The target is an HU domain-containing protein from Alloprevotella.

Target sequence: MPKTIKTMLKYKVIPRKNPIDKSVKYYAQEVEQTQMSFATLCDKISHSSTATAADASAVIKEACVHALEALLDGKSVSLGDLGSLHTTIKSKGAATAKDFEPKLLRNIMIRWVRPTRFRAAFDLEKGKVRVQKV

Starting minibinder sequence: SLSKNLAKQAIGFLINAGVFPSGKEYKKMSKKLKKIYIKFVRDLRKLFKKYGLEFPKDPKLAEFLEEVDKDMKQ

Backbone model:
């Protein structure tokens, strides 16, 4: 009789040493995750919708191009049930606003804003996520 | 530049999401699916050109882009 029916979110416990007082505390760290391939995702979509796998691929690619264009134009992008995409800017600080120069800019990042369903699913108290120490 | 940084992040994201096949995988694709990838590459290049951005160079894409470019010449 098999003991494992499905996988769950796994974590490992690692020690971290405080460099000042040399105390050691133990923290959770994620384990390396396997990936569902894009091909597999498109195949699954074809089995739960009227779209073919090729159609799913084409639609997702079109969405990528249009979303990237909007982000480059300074807009955020709604992904509907998948949440939204935004850009954020990081910079070094200047002493005053007058002293700020573009060379202080560090990077621009694309940030995914999670939808309510995703956020709720992974809530440790109220969500249905299952975790396993390894 | 900041625009170049964003372009690199976008391409890196797409690579990590597995949106780009290997050159070997692409060569084995049907004609219909190859056309989808050709359009995708063309659209991304056009977008980067529109904003004065250089299309990022990534060694993981090199063989795939070579194969796509061969098909675009036909």
């Amino acid at each position: 009789m098999p003991k494992t029916i499905k996988t769950m979110l796994k974590y490992k416990v690692i020690p971290r040493k405080n460099p000042i007082d040399k105390s050691v505390k133990y923290y959770a760290q994620e384990v390396e995750q396997t990936q569902m391939s894009f091909a597999t995702l498109c195949d699954k979509i074809s089995h739960s919708s009227t779209a073919t796998a090729a159609d799913a691929s084409a639609v997702i690619k079109e969405a990528c191009v249009h979303a990237l264009e909007a982000l480059l134009d300074g807009k955020s992008v709604s992904l509907g049930d998948l949440g939204s995409l935004h850009t954020t800017i990081k910079s070094k600080g200047a002493a005053t606003a007058k002293d700020f120069e573009p060379k202080l800019l560090r990077n621009i990042m694309i940030r995914w804003v999670r939808p309510t369903r995703f956020r709720a699913a992974f809530d440790l108290e109220k969500g249905k996520v299952r975790v396993q120490k390894v | 530049s900041l625009s170049k940084n964003l372009a690199k992040q976008a391409i890196g994201f797409l690579i990590n999401a597995g949106v780009f096949p290997s050159g070997k995988e692409y060569k084995k694709m049907s004609k219909k699916l190859k056309k989808i990838y050709i359009k995708f590459v063309r659209d991304l290049r056009k977008l980067f050109k529109k904003y004065g951005l250089e299309f990022p160079k990534d060694p993981k894409l090199a063989e795939f882009l070579e194969e796509v470019d061969k098909d675009m010449k036909q």

Every structure and outcome described here is a prediction, and none rests on a binding measurement.

## Leu2 to phenylalanine

The mutation p.Leu2Phe enlarges a leucine in the binder's first helix that rests against target Leu105, Asn107 and Ile108. The mutant ranks about level with the starting design, which remains the running best. The ring cannot be placed reliably, and its extra bulk brings no evident benefit.

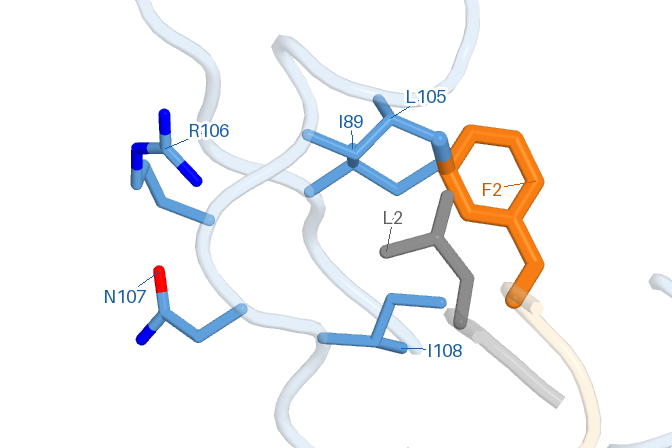
Binder p.Leu2Phe, with the old side chain in gray, the new one in orange and target Leu105, Asn107 and Ile108 among the residues in blue. Dashes in these pictures mark polar contacts in a single prediction; a bond that most other predictions lack is treated as absent in the text.

## Tyr51 to isoleucine

In the binder's third helix, p.Tyr51Ile replaces a tyrosine that leans on target Leu72. This mutant underperforms the running best in silico and is dropped. Its pose is uncertain, but a shorter, β-branched side chain may not reach the surface that the ring covers.

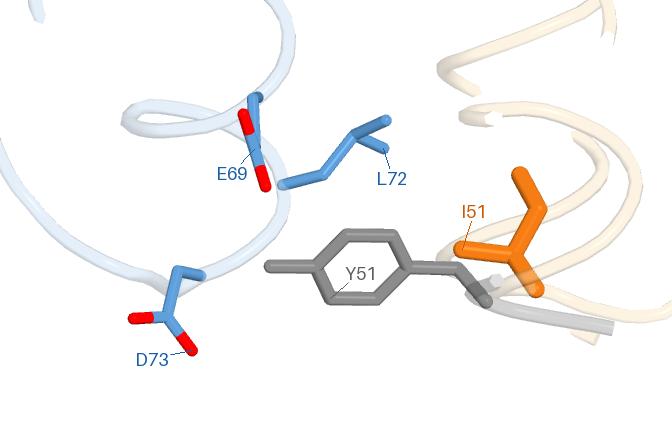
Binder p.Tyr51Ile beside target Glu69, Leu72 and Asp73.

## Leu47 to lysine

Binder Leu47, in the third helix, lies against target Leu68, Glu69 and Leu72, and p.Leu47Lys puts a positive charge there. The mutant is expected to be a weaker binder than the running best. No dependable pose emerges, though burying a charge beside the target's leucines plausibly costs more than any pairing with Glu69 returns.

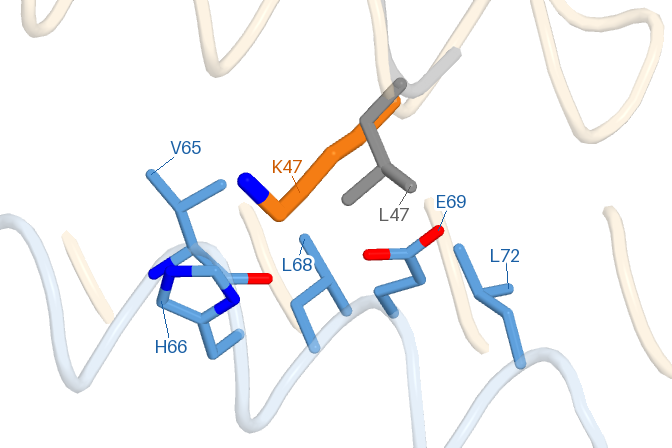
Binder p.Leu47Lys, overlaid on the earlier design's pose, with target Leu68, Glu69 and Leu72.

## Leu47 to tryptophan

With p.Leu47Trp, a large aromatic group replaces the same leucine facing target Leu68, Glu69 and Leu72. The mutant ranks worse than the running best, so leucine stays. Its contacts are unresolved, but together with the lysine result it suggests a site that selects for size as well as nonpolar character.

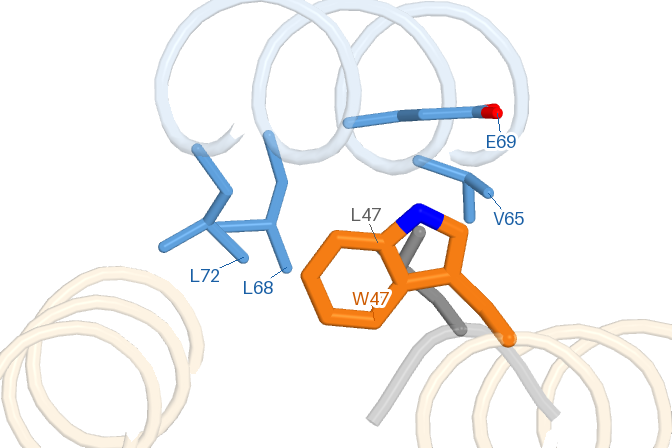
Binder p.Leu47Trp among target Val65, Leu68, Glu69 and Leu72.

## Leu53 to methionine

The mutation p.Leu53Met puts a more flexible side chain at a binder loop position touching target Leu72. The prediction is essentially unchanged, and the running best keeps leucine. Methionine's placement is unclear, though either nonpolar residue may serve here.

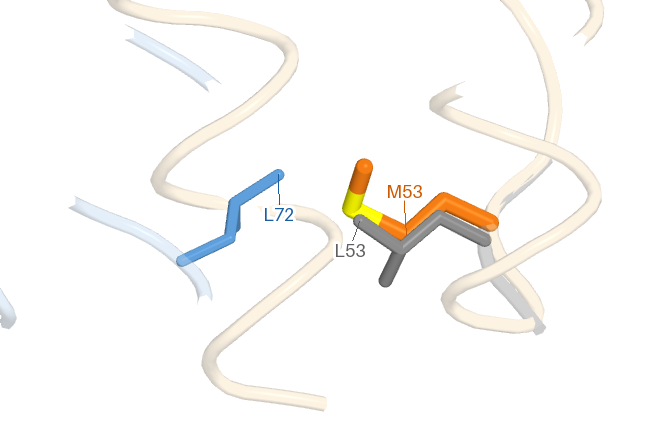
Binder p.Leu53Met next to target Leu72.

## Lys39 to glutamate

Lys39, in the binder's third helix, forms a salt bridge with target Glu62, and p.Lys39Glu reverses its charge. The mutant comes out behind the running best in the prediction. There is no trustworthy pose, but the likely cause is an attraction turned into repulsion, in a spot where binder Asp43 already sits close to the same glutamate.

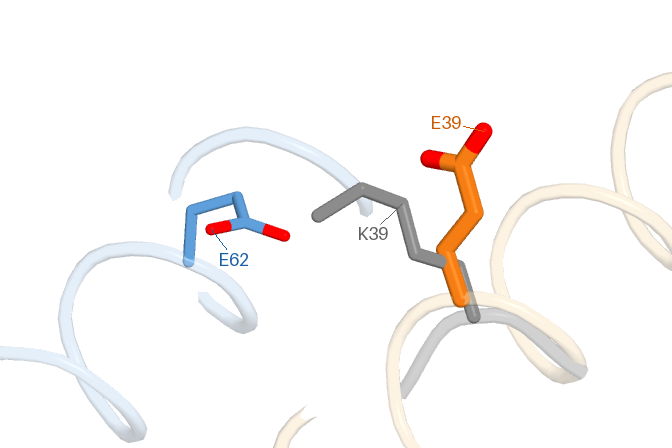
Binder p.Lys39Glu with target Glu62.

## Gln9 to tyrosine

In the binder's first helix, p.Gln9Tyr replaces a glutamine that hydrogen-bonds to the backbone of target Ile108 and contacts target Met109. The mutant roughly ties with the running best and is not kept. The tyrosine has no well-defined placement, but the tie suggests that glutamine's contacts are replaceable.

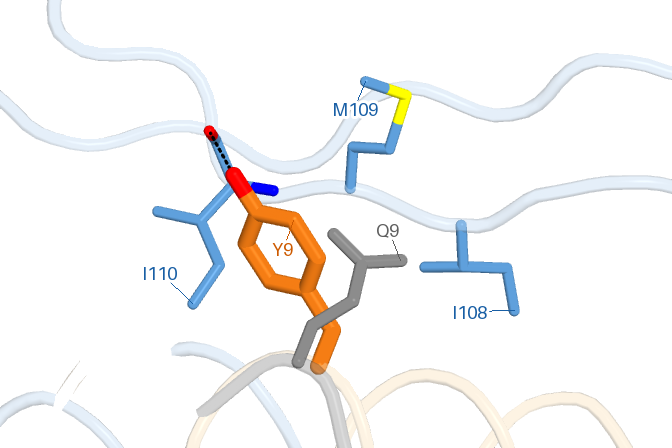
Binder p.Gln9Tyr alongside target Ile108, Met109 and Ile110.

## Ala10 to leucine

The mutation p.Ala10Leu extends a small side chain in the binder's first helix that touches target Leu68. The mutant outperforms the running best in silico and takes its place.

Leu10 reaches target Leu72 and Ile110, spanning a helix and a strand. Elsewhere, binder Phe13 gains contact with target Ile110, binder Leu14 meets target Leu68, and binder Lys32 forms a salt bridge with target Asp55. In exchange, binder Leu6 leaves target Ile110, and binder Gln9 loses its hydrogen bond and its packing against target Met109. Leucine probably fills nonpolar space that alanine leaves empty, reseating the binder as it does so.

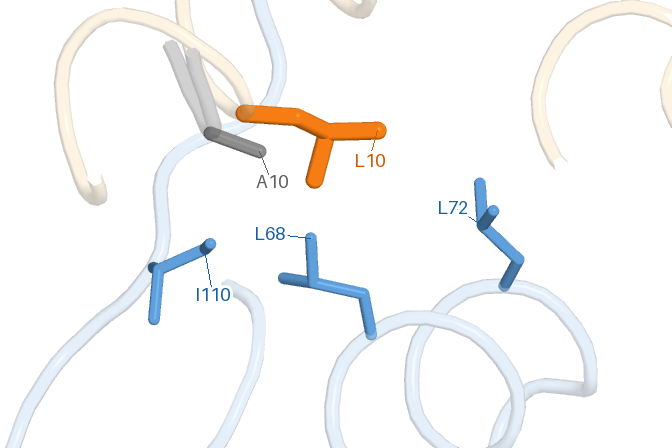
Binder p.Ala10Leu with target Leu68, Leu72 and Ile110.

## Asn5 to tryptophan

In the running best, now carrying Leu10, Asn5 of the first helix touches target Asn107 and hydrogen-bonds to the backbone of target Ile108. The mutation p.Asn5Trp swaps its amide for an indole. A weaker binder is expected, and the mutant is set aside. Its geometry is uncertain, so either crowding or loss of the hydrogen bond could be responsible.

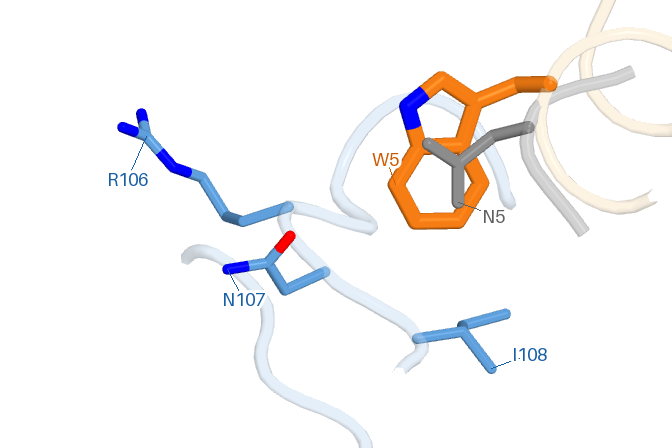
Binder p.Asn5Trp near target Arg106, Asn107 and Ile108.

## Asn5 to valine

The mutation p.Asn5Val puts a compact nonpolar residue in place of the same asparagine, which engages target Asn107 and Ile108. This mutant ranks worse than the running best. Binder Val5 and Gln9 both settle against target Ile108, but valine's side chain cannot form a hydrogen bond. Since small and large replacements both fall behind, the amide's bond to the strand is probably what matters.

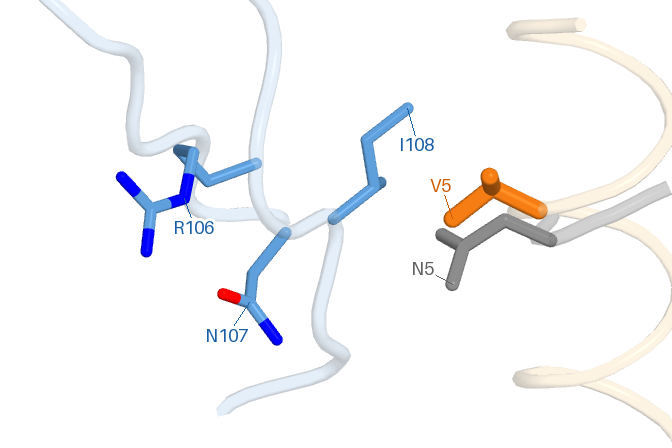
Binder p.Asn5Val near target Arg106, Asn107 and Ile108.

## Ile36 to arginine

Ile36, in the binder's third helix, covers target Ala54 and Ala58, and p.Ile36Arg makes it long and charged. The mutant comes out far behind the running best in the prediction. No reliable pose is available, but a patch of alanine methyl groups would offer little to compensate arginine for lost hydration.

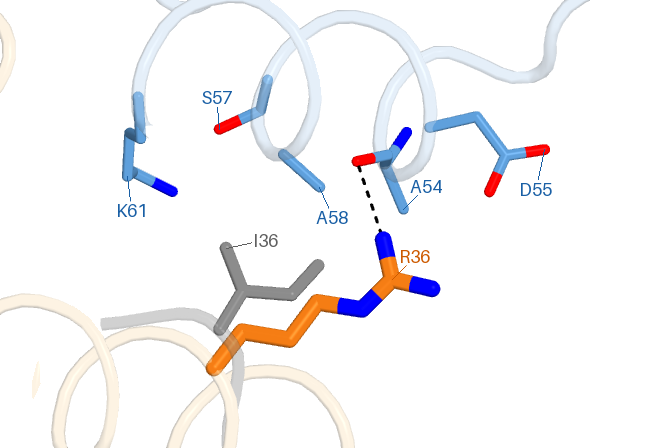
Binder p.Ile36Arg with target Ala54, Asp55, Ala58 and Lys61.

## Gln9 to serine

With Leu10 in place, binder Gln9 only grazes target Ile108 and Met109, and p.Gln9Ser shortens it. The mutant is expected to be a stronger binder and becomes the running best. Ser9 hydrogen-bonds to the backbone of target Ile108, recovering an interaction lost with p.Ala10Leu. A short hydroxyl side chain seems to suit the present spacing between helix and strand. Tyrosine's neutral result comes from the Ala10 background, so bulk is not shown to be harmful here.

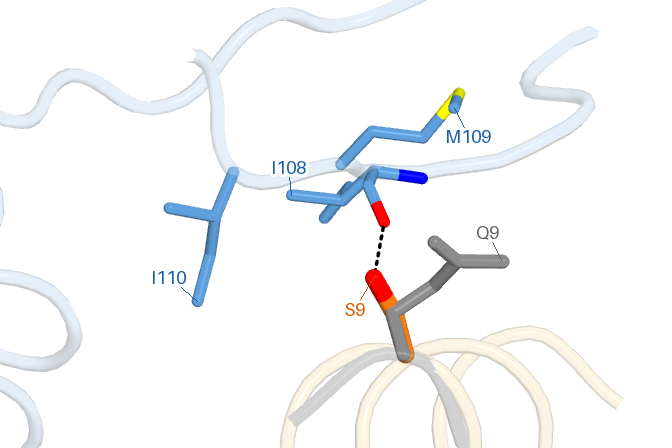
Binder p.Gln9Ser alongside target Ile108, Met109 and Ile110.

## Leu6 to tyrosine

The mutation p.Leu6Tyr alters a leucine in the binder's first helix that sits against target Leu72 and Ile108. In silico, the mutant underperforms the running best by a wide margin. Tyrosine keeps the same partners, and binder Phe40 gains contact with target Cys64, so the contacts do not explain the drop. Strained packing or a partly buried hydroxyl is possible.

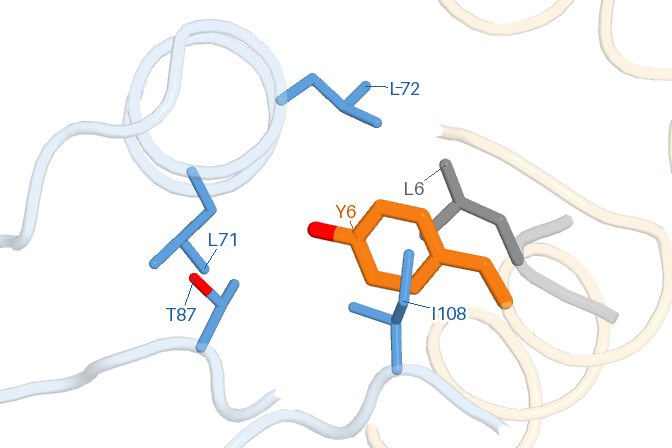
Binder p.Leu6Tyr among target Leu71, Leu72, Thr87 and Ile108.

## Ala7 to serine

Ala7, in the binder's first helix, has no persistent contact with the target, and p.Ala7Ser gives it a hydroxyl. The ranking hardly moves, leaving the running best as it is. Serine makes no lasting contact either, which probably accounts for the indifference.

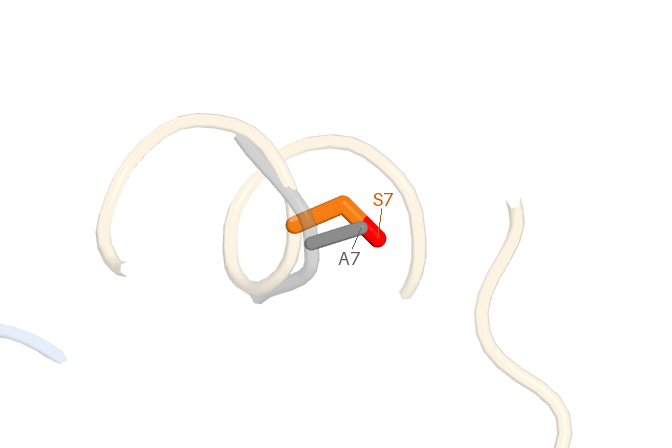
Binder p.Ala7Ser, with no target residue near enough to draw.

## Leu44 to phenylalanine

In the binder's third helix, p.Leu44Phe enlarges a leucine that only brushes target Val65 and Leu68. The mutant ranks far worse than the running best and is dropped. Its binding mode is unresolved, but light contact need not mean spare room, and the ring may crowd the target helix or the binder's own core.

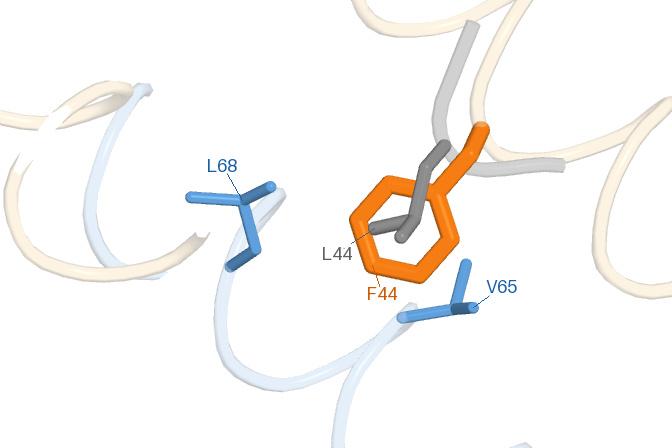
Binder p.Leu44Phe beside target Val65 and Leu68.

## Tyr37 to asparagine

Tyr37, in the binder's third helix, lies against target Lys61 and hydrogen-bonds to it, and p.Tyr37Asn trades its ring for a small amide. The mutant comes out ahead in the prediction and becomes the running best. Asn37 keeps a hydrogen bond to that lysine, the backbone of binder Val19 now bonds to it too, and binder Leu44 closes onto target Val65. Removing the ring may let the surfaces settle together while preserving the polar interaction.

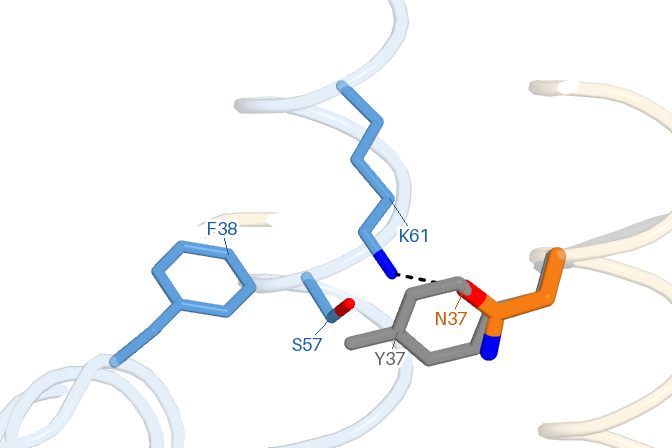
Binder p.Tyr37Asn with target Phe38, Ser57 and Lys61.

## The resulting design

The best design overall combines p.Gln9Ser, p.Ala10Leu and p.Tyr37Asn. It ranks far better than the start, and its interface is predicted with confidence.

Final sequence: SLSKNLAKSLIGFLINAGVFPSGKEYKKMSKKLKKINIKFVRDLRKLFKKYGLEFPKDPKLAEFLEEVDKDMKQ

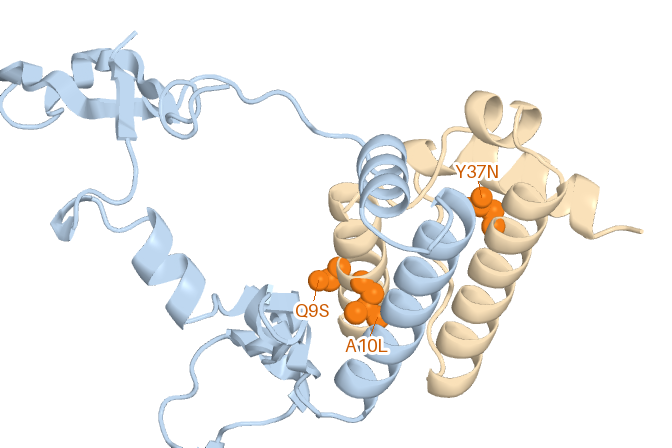
The whole final complex, with the target in pale blue, the binder in pale orange and the side chains that differ from the start as orange spheres.

## What this target wants

The predictions favor medium-sized aliphatic side chains against the nonpolar surface formed by target Val65, Leu68, Leu72, Ile108 and Ile110. Leucine is preferred to every alternative tried at binder positions 6, 10, 44 and 47. Flanking that surface, binder Ile36 covers target Ala54 and Ala58, while binder Tyr51 rests on target Glu69 and Leu72 and, in the final model, hydrogen-bonds to target Asp73.

For hydrogen bonds, the predictions favor short polar side chains: binder Asn5 and Ser9 toward the backbone of target Ile108, and binder Asn37 toward target Lys61. They also favor keeping the positive charge of binder Lys39 opposite target Glu62. Binder positions 2, 7 and 53 tolerate the one substitution tried at each, without gain.

The largest predicted penalties come from aromatic rings at binder positions 6 and 44 and arginine at 36. The predictions also argue against lysine or tryptophan at 47, glutamate at 39, isoleucine at 51, and valine or tryptophan at 5.